# Substitutions in a minibinder against a Knr4/Smi1-like protein

The target was a bacterial Knr4/Smi1-like domain-containing protein.

Target sequence: MNRYELETLYTLNDPATSQAIKMLPLKWHSSYSSYIQFLELSNGLFGDEITLLEAEDIQQRNIDYEVQEYLPNFLMIGDNGGGIAILMDNKEQNIFAVGMGVMSEDSLEKISSSLEEFLLVKKGMFNY

Starting binder sequence: MPSFEELSPEEQRKVMREVLFKVLSFLDYIAELLKRDGDAGSEALRAEVEEIEEEVKELRQALR

Predicted starting complex, target first:
């Protein structure tokens, strides 16, 4: 996955700064490495179907939505602008969707096996 | 589906908290659109949206 491939599908930002990435928890470099790698290409993104979070926003956004209180093995990395959260699991970095109002493991839906597949193959589209 | 009035006080708070998450997600989306516009009017309106977001978060905490 590279920046040119993403630019054909999404509105990108400048790559996240090294400082912004360093402010993220050290564990994320192994647990959520594909999101960190994405930040090196673009500091978040905006598409017709989804928005992915900027490095400066993601920690507070997960706190605001109490994500780890309900889903301790997941990170919210974005949303669809309509009440559906997009999450990454901390073991295989699969991509999931969940309704923000019903944040629970029972309501999770796996929507992609990787961030690259989700963004480039599925183009941010999913059933929920 | 039972009406809101038929729910227990605990379930009423849960429903209100769930609705407020949906409102917060919509406000986050609007704030993102305003950030992308980048002009002075959009920045001023974005500041107002973020202020409302803080009030929504406070209300959610009060409904715990």

All structures and binding effects described here were computed, not measured.

## 1. D39->G + I52->L

The first variant, D39->G + I52->L, was predicted to be about neutral for binding. It removed a negative charge from a binder loop and exchanged one aliphatic side chain for another in helix 2. Neither the starting design nor the variant could be placed reliably on the target, so there were no contacts to compare. The starting design was kept.

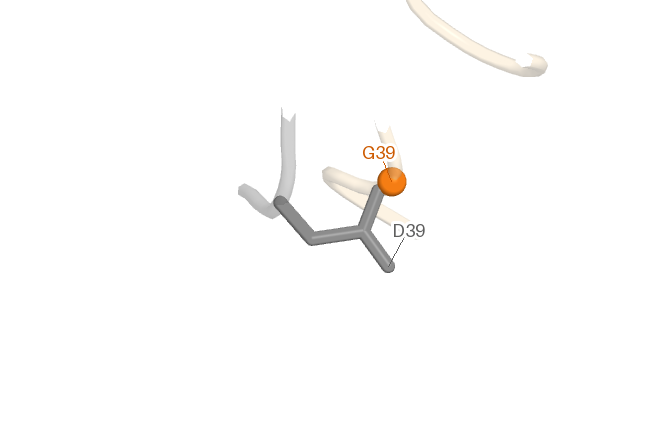
The binder's D39->G site, with the old side chain gray and the new one orange; target residues, blue in other close-ups, are too distant to appear. Throughout, dashed lines are the polar contacts of just the one model drawn; the text counts only contacts that most of the models share.

## 2. E18->L

With E18->L in place, predicted binding fell. The substitution replaced an acidic side chain in the binder's helix 1 with a hydrophobic one. Leucine generally helps when it can be buried against a nonpolar surface, but the binder's position remained uncertain, leaving the decline unexplained. E18 stayed.

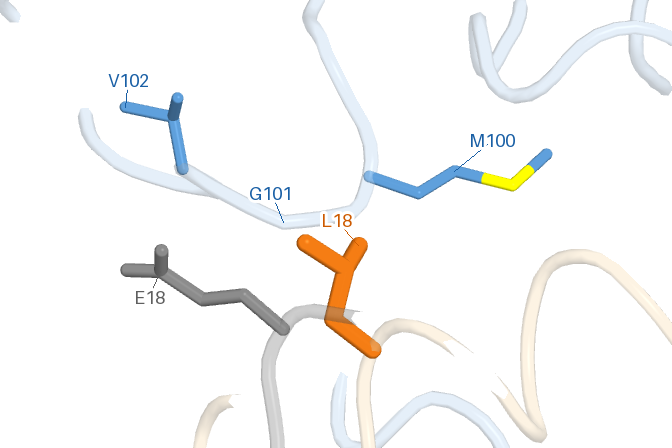
Binder substitution E18->L, shown with target residues M100, G101 and V102.

## 3. D28->S + Y29->F

Judged against the best design so far, still the starting sequence, D28->S + Y29->F conferred diminished predicted binding. These neighbors in the binder's helix 1 lost a negative charge and a ring hydroxyl, respectively. No dependable arrangement of the complex emerged, and the loss could not be assigned to either substitution alone. The pair was dropped.

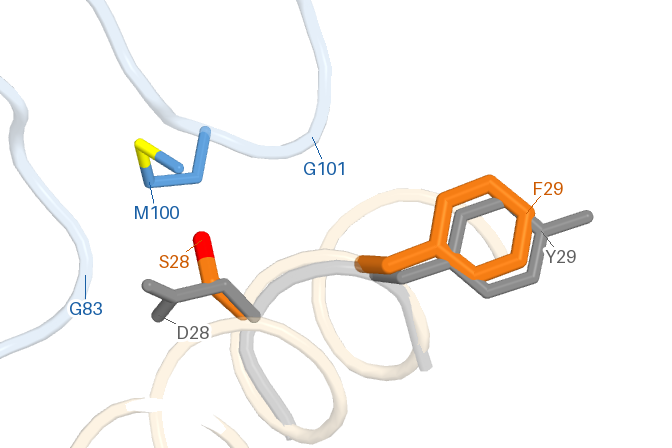
D28->S + Y29->F with target G83, M100 and G101, the old binder superimposed on the new pose.

## 4. S25->A + Q61->R

The computed effect of S25->A + Q61->R was unfavorable for binding. The binder lost a hydroxyl in helix 1 and gained a long, positively charged side chain in helix 2. Alanine and arginine both suit helices, but the binding geometry was still unresolved and offered no explanation. Neither was retained.

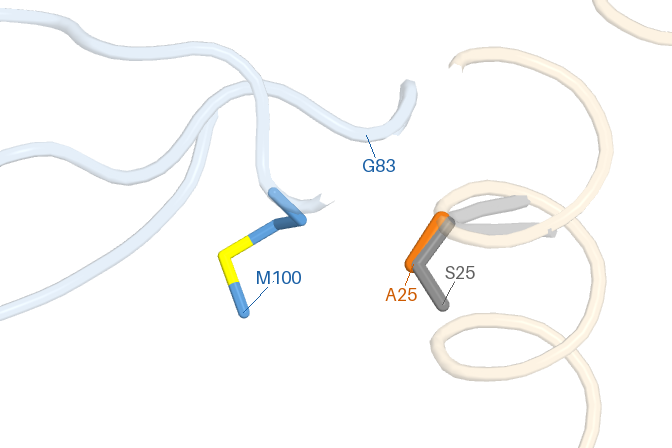
S25->A with target G83 and M100, the old binder overlaid on the new pose.

## 5. F21->D + K35->N

Once F21->D + K35->N was introduced, modelled binding declined. In the binder's helix 1, an aromatic ring gave way to a short acid and a lysine to a neutral amide. Losing either hydrophobic surface or positive charge might have mattered, though there were no trustworthy contacts to support either idea. The starting design remained in use.

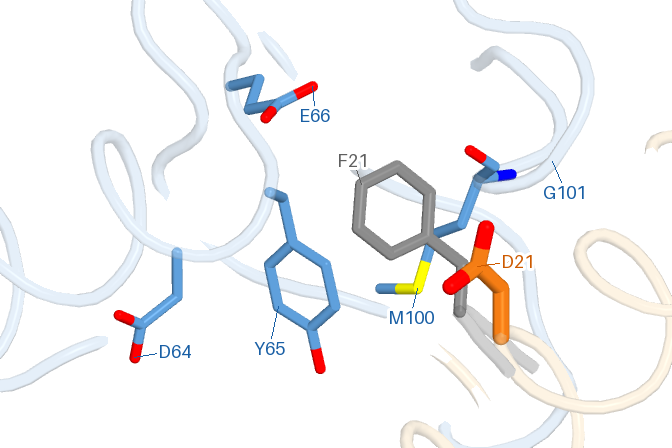
Binder substitution F21->D with target D64, Y65, E66, M100 and G101.

## 6. K22->V

Compared with the starting design, K22->V conferred greatly improved predicted binding. The binder now took up a well-defined position, in which V22, on helix 1, made only glancing contact with target M100 and G101.

So light a contact hardly explained so large a gain. A plausible inference was that removing lysine mattered most: a long, charged side chain would be costly to bury beside methionine and glycine, whereas a compact, nonpolar valine could let the helix settle. This variant became the best design so far.

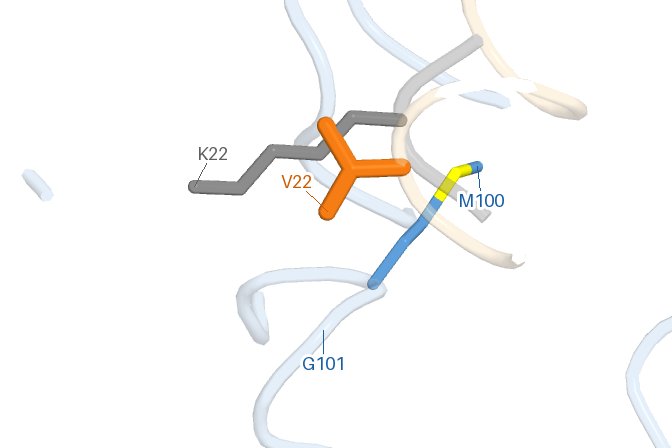
Binder substitution K22->V beside target M100 and G101.

## 7. E10->D + L24->R

For E10->D + L24->R, both in helix 1, the predicted effect on binding was favorable. Binder position 10 had no persistent target contact before or after. Binder L24 had rested against target Y65 and made a backbone hydrogen bond to it. R24 lost that bond but lay against target Y65 and D64, forming a salt bridge with D64 while approaching the like charge of target R61.

Elsewhere, binder R17 gained a salt bridge to target E66, binder R60 a hydrogen bond to the backbone of target D64, and binder R64 a salt bridge to target E69. Better pairing with this acidic patch may have produced the gain, although neither substitution was tested alone. Both were carried forward.

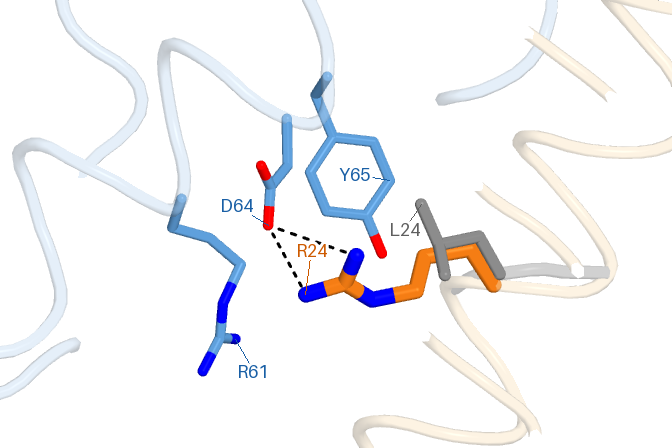
Binder substitution L24->R with target R61, D64 and Y65.

## 8. R17->Q

With R17->Q in helix 1, predicted binding fell sharply. Binder R17 had formed a salt bridge with target E66, while the shorter, neutral glutamine found no lasting partner. Binder R60 also lost its hydrogen bond to the backbone of target D64. Farther along helix 1, binder R36 met target T11, and binder E32 came near the similarly charged target E54.

These scattered changes suggested that the R17 salt bridge helped hold the whole binder in register. R17 was kept.

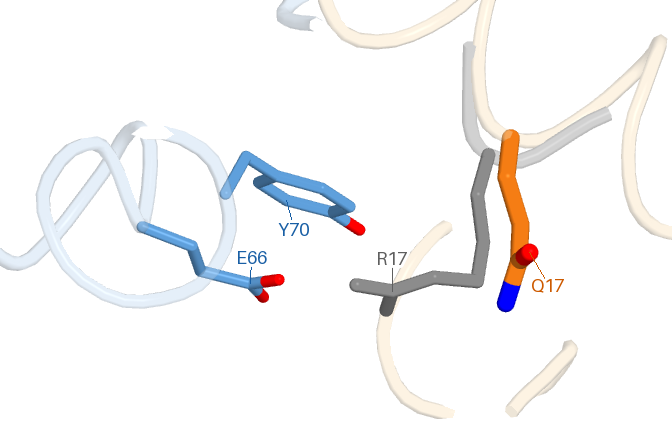
Binder substitution R17->Q with target E66 and Y70.

## 9. R36->F

Relative to the best design so far, R36->F conferred much weaker predicted binding. Binder R36, in helix 1, had leaned against target F46; after the substitution, the complex no longer had a reliable geometry.

A neighboring aromatic residue does not guarantee room for another ring. Arginine's flexible chain may have fitted against F46 while leaving its charged tip in water, which a rigid phenylalanine could not mimic. The variant was discarded.

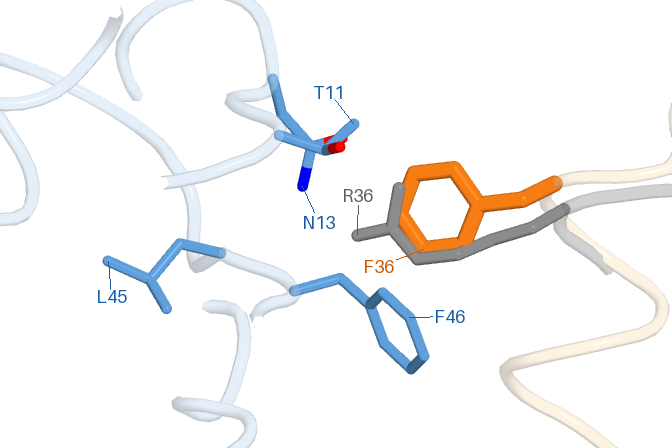
Binder substitution R36->F with target T11, N13, L45 and F46.

## 10. R60->E

The charge reversal R60->E was computed to be strongly unfavorable for binding. From helix 2, binder R60 had made a hydrogen bond to the backbone of target D64 and a salt bridge with target E66. With glutamate there, the binder's placement became uncertain.

Repulsion from those target acids was a likely cause. A reversal removes one charge and adds its opposite, however, so this result could not show whether arginine itself was needed. The substitution was not adopted.

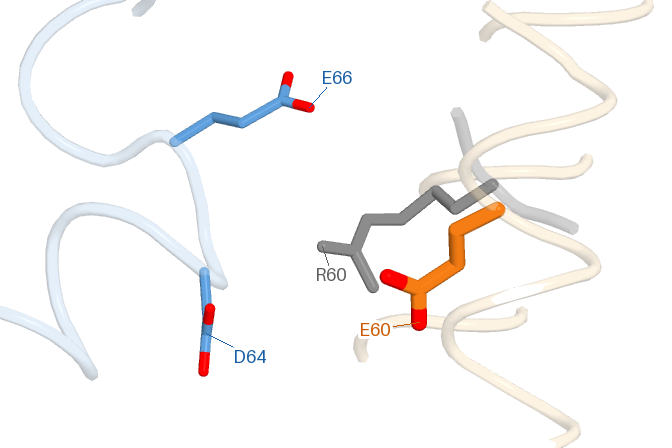
Binder substitution R60->E with target D64 and E66.

## 11. K35->H

With K35->H in place, modelled binding dropped steeply. Binder K35, in helix 1, had formed a salt bridge with target E54. Histidine, shorter and mostly uncharged at neutral pH, maintained no target contact.

Binder R17 and R64 also lost their salt bridges to target E66, and binder R60 traded its hydrogen bond to the target D64 backbone for one to target Y70. The lysine therefore appeared to anchor an orientation on which distant contacts depended. K35 stayed.

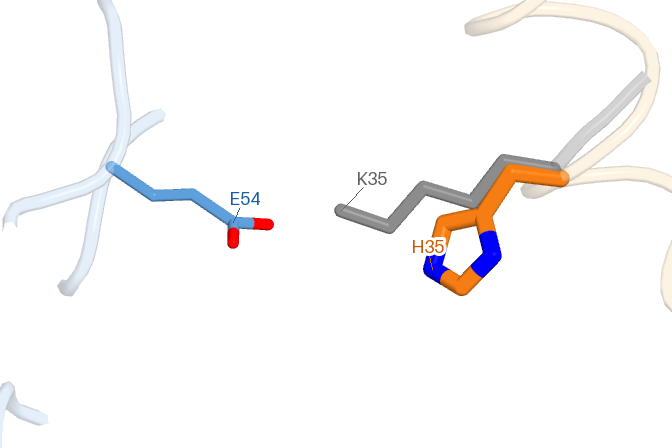
Binder substitution K35->H with target E54.

## 12. K57->R

Judged against the best design so far, K57->R diminished predicted binding. Binder K57, in helix 2, had lain against target D64 and formed a salt bridge with it, whereas R57 only grazed that residue. Since the charge was unchanged, the likely problem was shape: the longer side chain and broad guanidinium group may have fitted this spot less well. Lysine was retained.

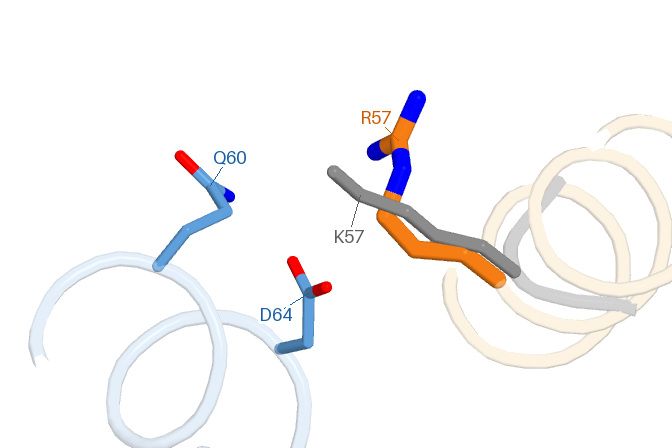
Binder substitution K57->R with target Q60 and D64.

## 13. R60->I

The predicted effect of R60->I was favorable for binding. This helix 2 position of the binder gave up its hydrogen bond to the target D64 backbone and its salt bridge with target E66, and isoleucine merely brushed E66.

The contacts did not account for the improvement. One possibility was relief of crowding among binder R17, R60 and R64, which had all paired with target E66. The result also suggested that R60->E had suffered from the added negative charge more than from the missing arginine. I60 joined the best design so far.

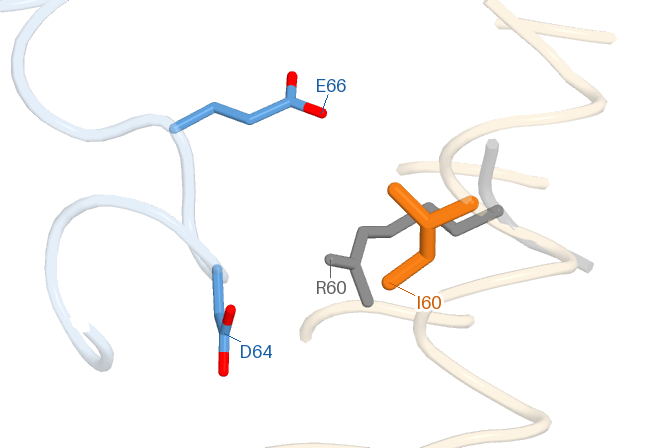
Binder substitution R60->I with target D64 and E66.

## 14. R24->L + Y29->F

With R24->L + Y29->F in helix 1, predicted binding rose. Restoring binder L24 sacrificed the salt bridge with target D64, but removed a positive charge near target R61 and recovered the backbone hydrogen bond to target Y65. Binder F29 sat against target F46 and G81, as tyrosine had, and binder Q61 gained a hydrogen bond to target E66.

Less repulsion, or a ring without a hydroxyl on a nonpolar surface, could have helped. Neither substitution was isolated, and earlier variants settled nothing: L24->R and Y29->F had each come with another partner in another background. Both L24 and F29 were carried forward.

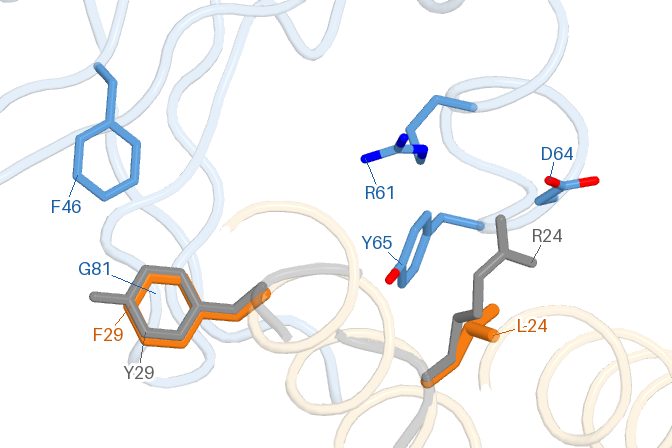
Binder substitutions R24->L + Y29->F with target F46, R61, D64, Y65 and G81.

## 15. E18->Y + F29->S

Set against the best design so far, E18->Y + F29->S conferred weaker predicted binding. In helix 1, binder Y18 preserved glutamate's contact with target G101 and also reached target Y70. Binder S29 still met target G81 but lost the contact with target F46.

A small, polar serine probably left F46 less well covered, although the tyrosine could also have contributed to the decline despite its added contact. E18 and F29 were kept.

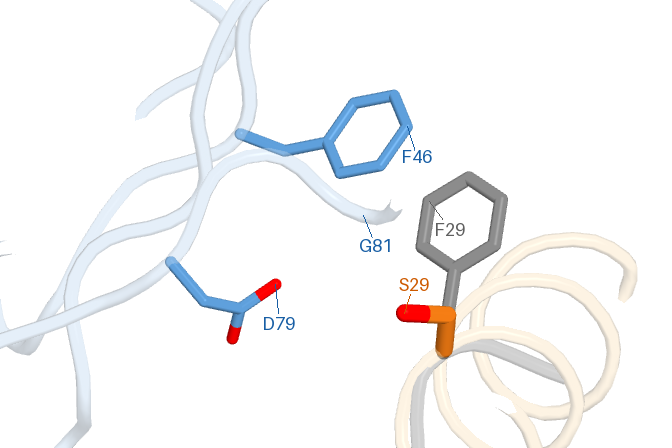
Binder substitution F29->S with target F46, D79 and G81.

## 16. F21->V + R64->K

The modelled effect of F21->V + R64->K was unfavorable for binding. Binder F21, in helix 1, had spanned target Y65 and E66, while valine reached only Y65. Binder R64, in the terminal loop, had formed salt bridges with target E66 and E69, while lysine held only E66.

Binder K14 gained contact with target Y70, but binder L24 and S25 lost their backbone hydrogen bonds to target Y65, and binder Q61 its hydrogen bond to target E66. Either smaller side chain might have loosened this region, and neither was kept.

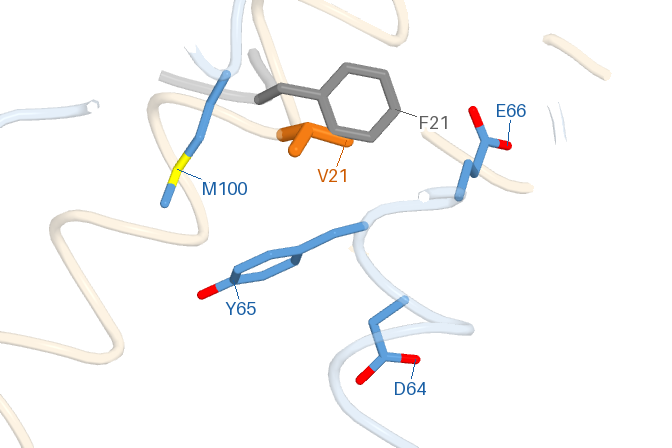
Binder substitution F21->V with target D64, Y65, E66 and M100.

## The resulting design

The best design overall was variant 14, which differed from the start by E10->D + K22->V + Y29->F + R60->I, position 24 having returned to leucine. It was predicted to bind far better than the starting design, through a confidently modelled interface.

Final binder sequence: MPSFEELSPDEQRKVMREVLFVVLSFLDFIAELLKRDGDAGSEALRAEVEEIEEEVKELIQALR

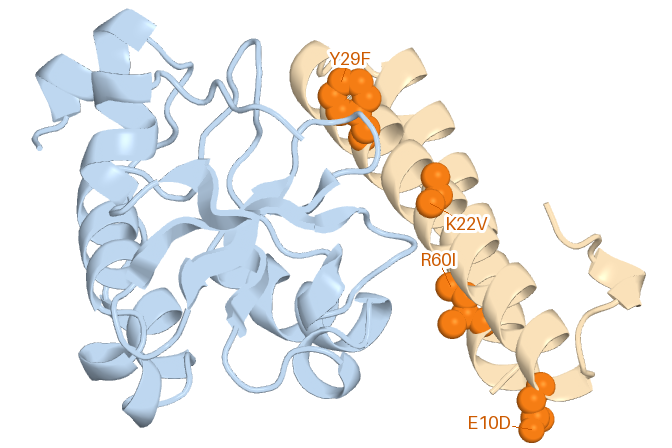
The whole final complex, with the target pale blue, the binder pale orange and side chains that differ from the start shown as orange spheres.

## What the predictions favored

Helix 1 carried most of the interface. The predictions favored a compact, nonpolar residue at binder position 22, beside target M100 and G101, where replacing lysine gave the largest gain. Binder F21, L24 and S25 gathered around target Y65, while binder F29, E32, L33 and R36 covered target F46. Aromatic rings appeared preferable at binder positions 21 and 29, though that evidence came from paired substitutions. Binder D28 engaged target R61 and Y65, but was never changed alone.

Around this core, the models favored positive side chains matched to the target's acids: binder R17 with target E66, binder K35 with target E54, binder K57 with target D64 and, less certainly, binder R64 with target E66 and E69. Binder position 60 was an exception, faring better with isoleucine than with a salt-bridging arginine.

The binder changes to avoid, by these predictions, were removing the charge at 17 or 35, placing an acid at 60, putting phenylalanine at 36, and exchanging lysine for arginine at 57.